The target was a putative nucleotidyltransferase from Thermus thermophilus.

Target sequence: MATSLDRDKEAVLRALRPYLEGTGTRLFLFGSFARGEGRQASDLDLALLSPVPLKDLMPLLREALEEAPVVRRVDLVDLAEAEPAFRERVLSEGVLWAEF

Starting binder: NNEEEESEEELEEMERAFERLAYRIKERLEEESGSKLTADIEREDDGSLRAELEELDGGGNPIRKFKLSFTKKVLKLLAKHEKKLQ

All structures and changes in binding described here were computed, and none was checked by experiment.

The first design changed binder glutamate 6 to tyrosine, glutamate 32 to glutamine and phenylalanine 70 to leucine, and was predicted to bind more weakly than the starting binder, which remained the running best. On strand 3, Phe70 had packed against target Tyr19 and Leu57, whereas the smaller leucine reached only Tyr19. That loss may explain the result, since contacts at the other two positions did not change.

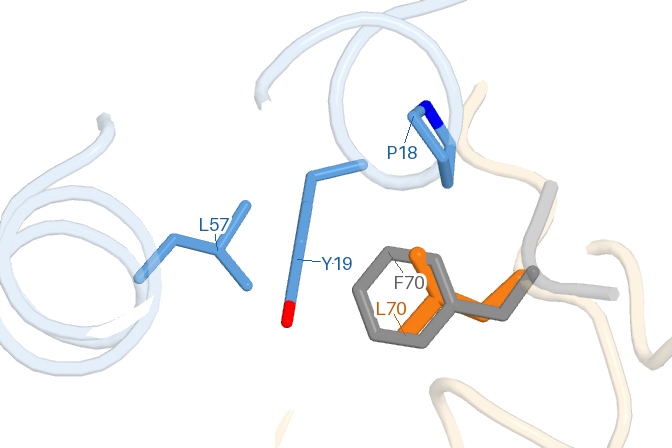
Phenylalanine 70 to leucine, with the old side chain gray, the new one orange, and target Pro18, Tyr19 and Leu57 blue. These views use one predicted model apiece and draw its polar contacts as dashes; the discussion ignores those that don't recur across predictions.

Mutating leucine 21 to methionine, isoleucine 25 to valine, leucine 29 to glutamine and phenylalanine 70 to tryptophan was computed to be highly unfavorable, and gave no reliable complex. On binder helix 1, Leu21 had rested against target Asp56 and Leu57, Ile25 against Val52, and Leu29 against Pro53. Reshaping this nonpolar row while enlarging residue 70 probably spoiled the fit.

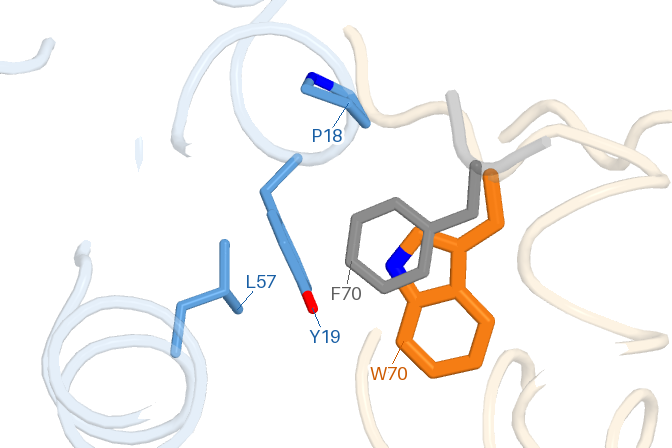
Phenylalanine 70 to tryptophan, overlaid on the earlier pose beside target Pro18, Tyr19 and Leu57.

With arginine 24 changed to asparagine, phenylalanine 66 to isoleucine and leucine 68 to threonine, the binder was predicted to bind far worse, and its placement became uncertain. Arg24 had formed a salt bridge with target Asp56, which neutral asparagine cannot do. The smaller strand 3 residues may also have reduced packing, as Phe66 had covered target Pro51 and Val52, and Leu68 had grazed Tyr19, Thr23 and Leu57.

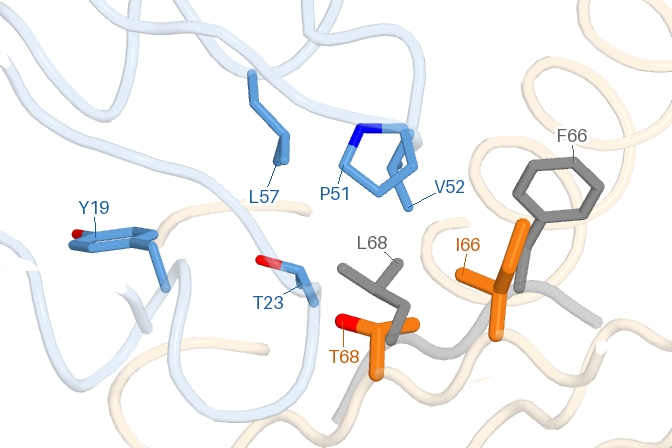
Phenylalanine 66 to isoleucine and leucine 68 to threonine, near target Tyr19, Thr23, Pro51, Val52 and Leu57.

The combination of leucine 21 to isoleucine, isoleucine 25 to tyrosine, lysine 67 to tyrosine and valine 74 to serine was predicted to be severely damaging. No dependable binding mode emerged. Tyrosine may have been too bulky where Ile25 met target Val52, and serine offered less nonpolar surface where Val74 met target Pro18 and Tyr19.

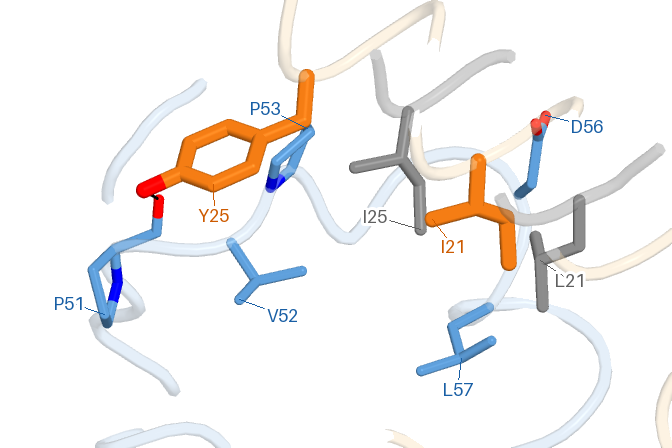
Isoleucine 25 to tyrosine and leucine 21 to isoleucine, near target Val52, Asp56 and Leu57.

A design carrying serine 7 to threonine, threonine 71 to proline and leucine 77 to lysine was predicted to bind much more tightly, and became the running best. On helix 2, Leu77 had only brushed target Tyr19 and Leu60, but the positively charged lysine formed a salt bridge with Glu67. Binder loop residue 71, previously without a stable contact, now set its proline ring against target Pro18, which binder Lys73 also reached. Residue 7 made no lasting contact, so the gain probably came from one or both of the other mutations.

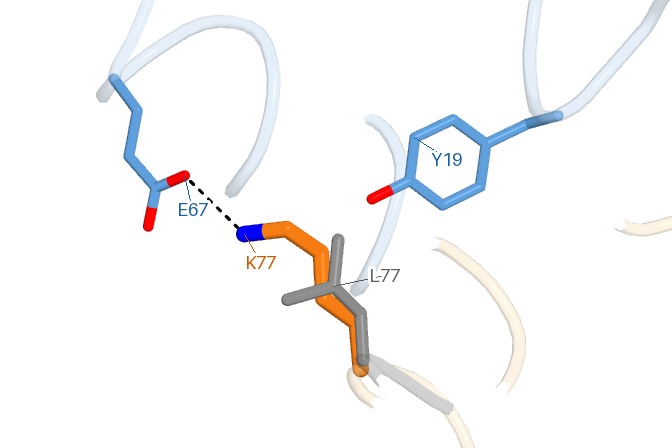
Leucine 77 to lysine, with target Tyr19 and Glu67.

Changing phenylalanine 66 to leucine, serine 69 to lysine, lysine 77 to alanine and histidine 81 to tyrosine was computed to be unfavorable. Alanine gave up the salt bridge to target Glu67, and Leu66 kept target Pro51 but lost Val52. These losses apparently outweighed any benefit from Tyr81, which reached target Pro59 as well as Leu60.

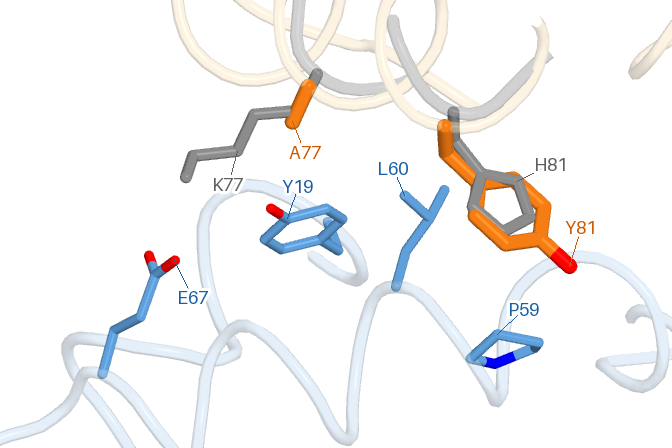
Histidine 81 to tyrosine and lysine 77 to alanine, with target Tyr19, Pro59, Leu60 and Glu67.

The next design combined alanine 39 to valine, phenylalanine 70 to leucine, valine 74 to proline and histidine 81 to tyrosine. It was predicted to bind better and became the running best. The larger ring of Tyr81 again spanned target Pro59 and Leu60, a plausible source of the gain, while Pro74 retained valine's packing against target Pro18 and Tyr19. Val39 had no stable partner, Leu70 lost target Leu57, and binder Lys73 left Pro18. Both Leu70 and Tyr81 had appeared in rejected designs, showing that a combination's outcome need not apply to each member.

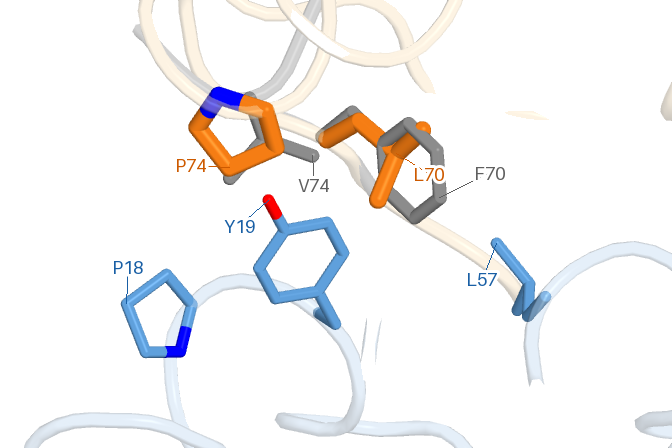
Phenylalanine 70 to leucine and valine 74 to proline, with target Pro18, Tyr19 and Leu57.

Together, leucine 21 to glutamate, serine 69 to glycine, proline 71 to serine and lysine 77 to asparagine were predicted to be very damaging. The complex could not be modelled with confidence. Glu21 would put a negative charge beside target Asp56, and the side chains at 71 and 77 that had engaged target Pro18 and Glu67 were gone.

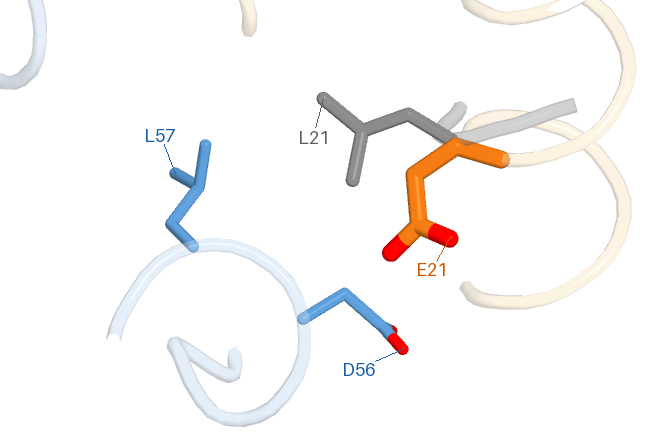
Leucine 21 to glutamate, overlaid on the earlier pose beside target Asp56 and Leu57.

After mutation of arginine 28 to lysine, lysine 67 to tyrosine, lysine 77 to histidine and leucine 78 to glutamate, the binder was predicted to bind far more weakly, with no clear orientation. Arg28 had lain against target Pro53 and Lys55 and paired with Asp56, but lysine at least preserved its charge. Likelier causes were a mostly neutral histidine facing target Glu67 and a carboxylate where Leu78 had met target Leu60.

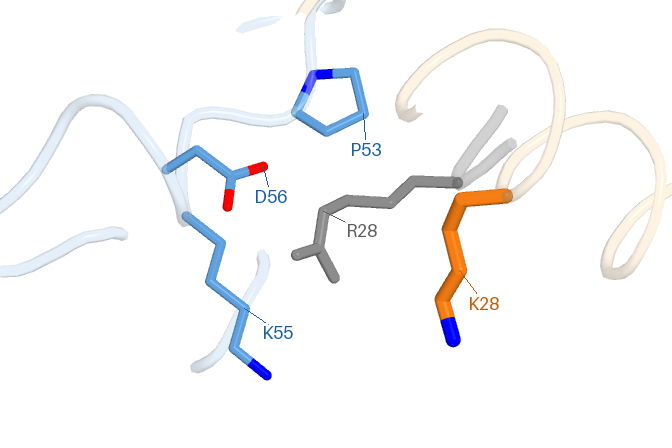
Arginine 28 to lysine, overlaid on the earlier pose beside target Pro53, Lys55 and Asp56.

Converting lysine 67 to leucine, leucine 68 to methionine and proline 74 to arginine was computed to be strongly unfavorable and left the bound structure in doubt. The two strand residues had touched the target only lightly. Pro74 had sat against target Pro18 and Tyr19, where a long, charged arginine may have fitted poorly.

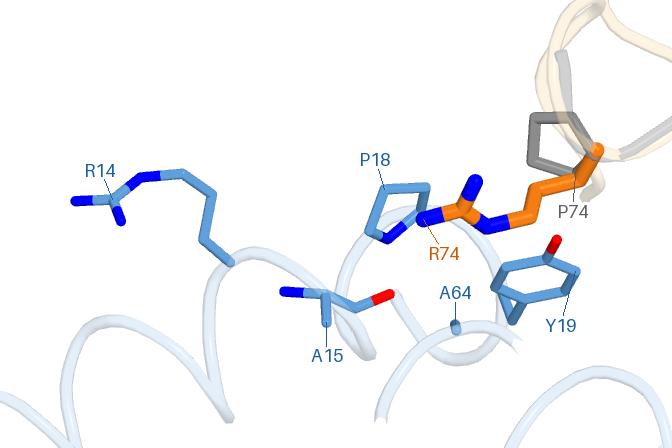
Proline 74 to arginine, overlaid on the earlier pose near target Arg14, Pro18 and Tyr19.

A design with leucine 29 to isoleucine, phenylalanine 66 to glutamate, leucine 68 to phenylalanine and lysine 77 to arginine was predicted to bind worse. Ile29 still met target Pro53, Arg77 kept the bridge to Glu67, and binder Arg64 gained a hydrogen bond to the backbone of target Pro51. However, Glu66 lost target Val52 and Leu21 lost target Leu57, suggesting that reduced nonpolar packing was responsible.

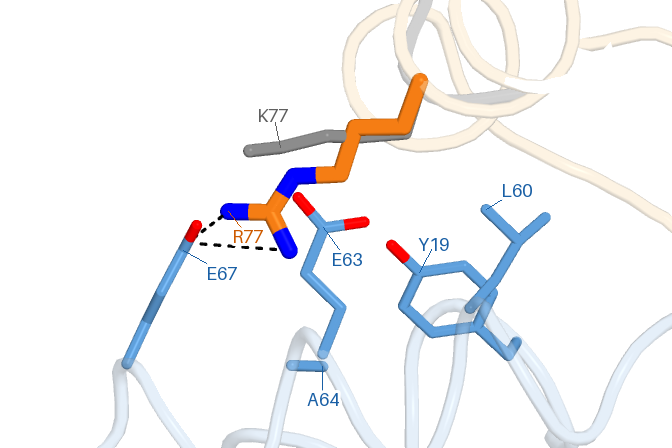
Lysine 77 to arginine, with target Tyr19, Leu60, Glu63 and Glu67.

Mutating glutamate 44 to leucine, glycine 58 to lysine and phenylalanine 66 to asparagine was predicted to be tolerated, with no clear gain, so the running best stood. Residues 44 and 58 had no persistent contacts before or after. Asn66 held target Val52 but released Pro51, implying that an aromatic ring was dispensable here.

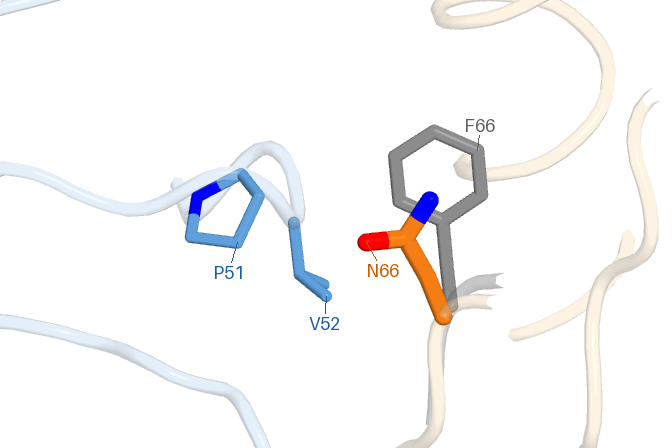
Phenylalanine 66 to asparagine, with target Pro51 and Val52.

The set of arginine 28 to serine, phenylalanine 66 to asparagine, lysine 67 to threonine and lysine 84 to arginine was computed to be roughly neutral and was not kept. Ser28 still touched target Pro53 but lost the salt bridge to Asp56. It also removed a positive charge from beside target Lys55, so the two effects may have cancelled. Contacts at the other mutated positions were unchanged.

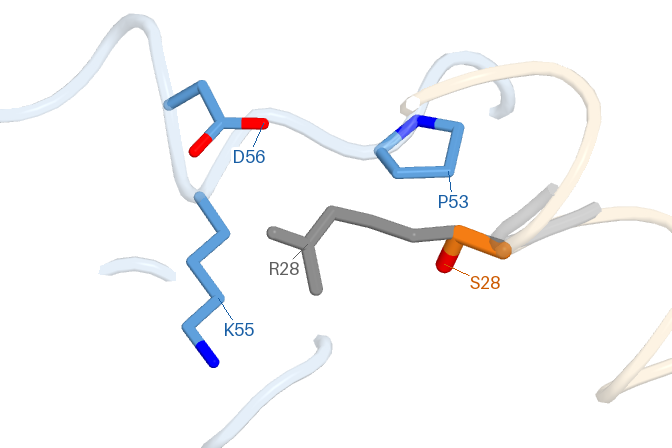
Arginine 28 to serine, with target Pro53, Lys55 and Asp56.

When arginine 28 was changed to tyrosine, leucine 68 to valine, lysine 77 to tryptophan and tyrosine 81 to isoleucine, the binder was predicted to bind much worse and could not be placed reliably. The mutations removed the charges that had paired with target Asp56 and Glu67, and the ring covering Pro59 and Leu60. Because serine had been tolerated at 28, losing arginine alone seemed an insufficient explanation.

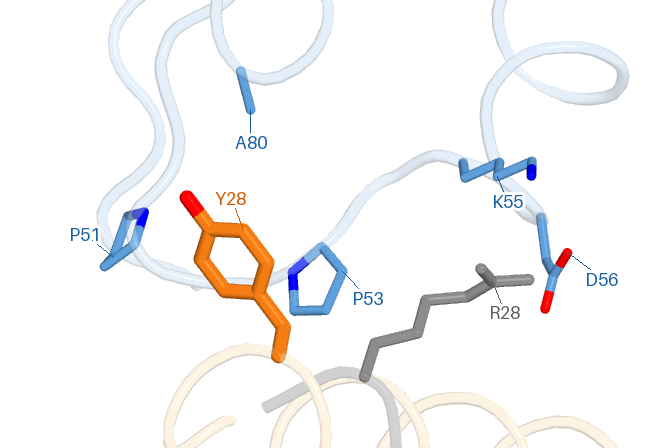
Arginine 28 to tyrosine, near target Pro51, Pro53, Lys55 and Asp56.

A design bearing glutamate 32 to glutamine, phenylalanine 66 to asparagine and serine 69 to threonine was predicted to bind about as well as the running best, which it did not replace. Residues 32 and 69 remained peripheral. Asn66 lost target Pro51, perhaps offset by closer packing of binder Lys67 against target Gly22 and binder Leu68 against target Leu57.

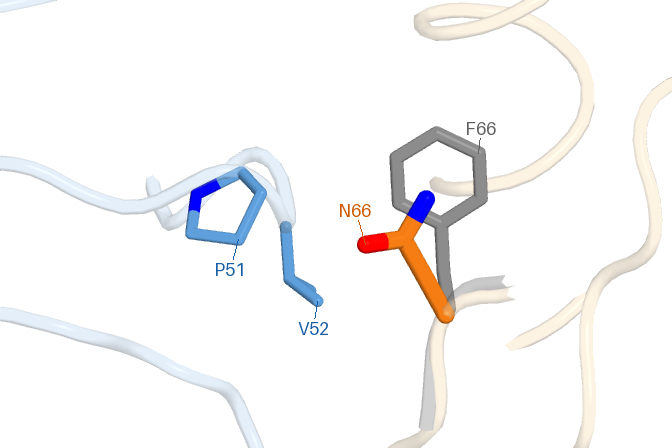
Phenylalanine 66 to asparagine, beside target Pro51 and Val52.

Changing leucine 29 to methionine, glutamate 32 to glutamine and tyrosine 81 to glutamate was predicted to be highly damaging. Glu81 abandoned target Pro59 and Leu60, a nonpolar patch ill suited to a charge. Binder Leu21, Arg24 and Ile25 also lost packing against target Leu57, Asp56 and Val52, respectively. New contacts apparently could not compensate: Met29 added target Val52, Leu68 settled against target Leu57, and Lys67 packed against target Gly22 with a hydrogen bond between their backbones.

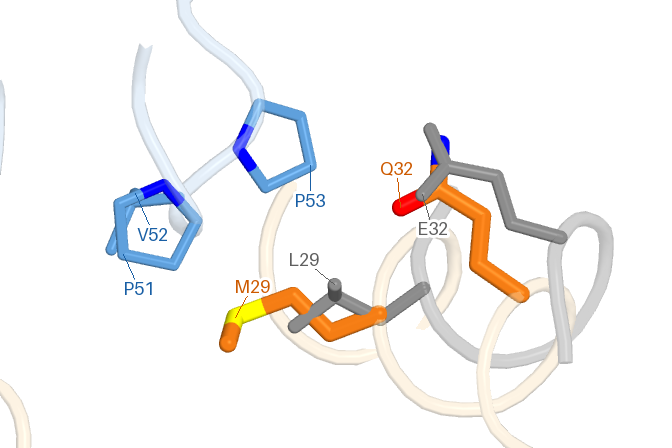
Leucine 29 to methionine and glutamate 32 to glutamine, with target Pro51, Val52 and Pro53.

With arginine 24 mutated to asparagine, isoleucine 25 to leucine, leucine 68 to isoleucine and lysine 77 to leucine, the binder was predicted to bind much more weakly. No trustworthy arrangement was found. Leucine could not maintain the salt bridge to target Glu67, and the helix 1 mutations may have disturbed packing against target Asp56 and Val52.

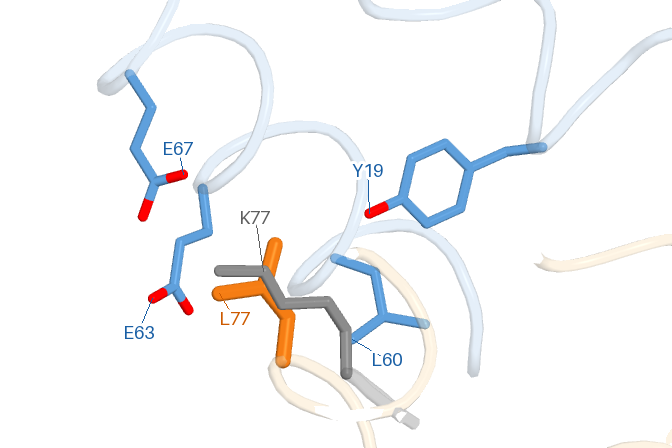
Lysine 77 to leucine, near target Tyr19, Leu60, Glu63 and Glu67.

The best design overall was the seventh, which was predicted to bind far more tightly than the starting binder. It inherited Thr7, Pro71 and Lys77 from the fifth and added Val39, Leu70, Pro74 and Tyr81.

Final binder: NNEEEETEEELEEMERAFERLAYRIKERLEEESGSKLTVDIEREDDGSLRAELEELDGGGNPIRKFKLSLPKKPLKKLAKYEKKLQ

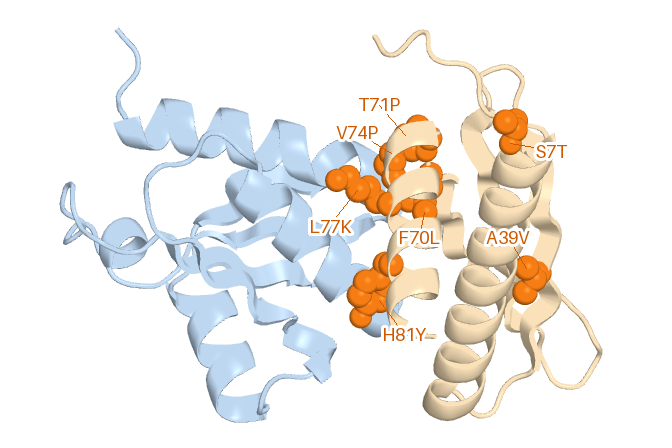
The final complex, with the target pale blue, the binder pale orange and side chains that differ from the start as orange spheres.

Against this target, the predictions favor broad nonpolar packing supported by a well-placed charge. In and around binder helix 2, they favor lysine at 77 opposite target Glu67, compact nonpolar residues at 71 and 74 against Pro18, and a hydrophobic residue at 70 against Tyr19. Binder Leu78 and Tyr81 suit the patch formed by target Pro59 and Leu60. On helix 1, the preferred residues are Leu21, Ile25 and Leu29 against target Leu57, Val52 and Pro53, with Arg24 beside target Asp56. Binder positions 28 and 66 appear more forgiving, accepting serine and asparagine, respectively.

The predictions disfavor acidic residues at binder positions 21, 78 and 81, serine or arginine at 74, and removal of the charge at 77. Every design that replaced Leu68 also fared worse, although its light contacts do not explain why. Since mutations always came in groups, each of these preferences remains an inference.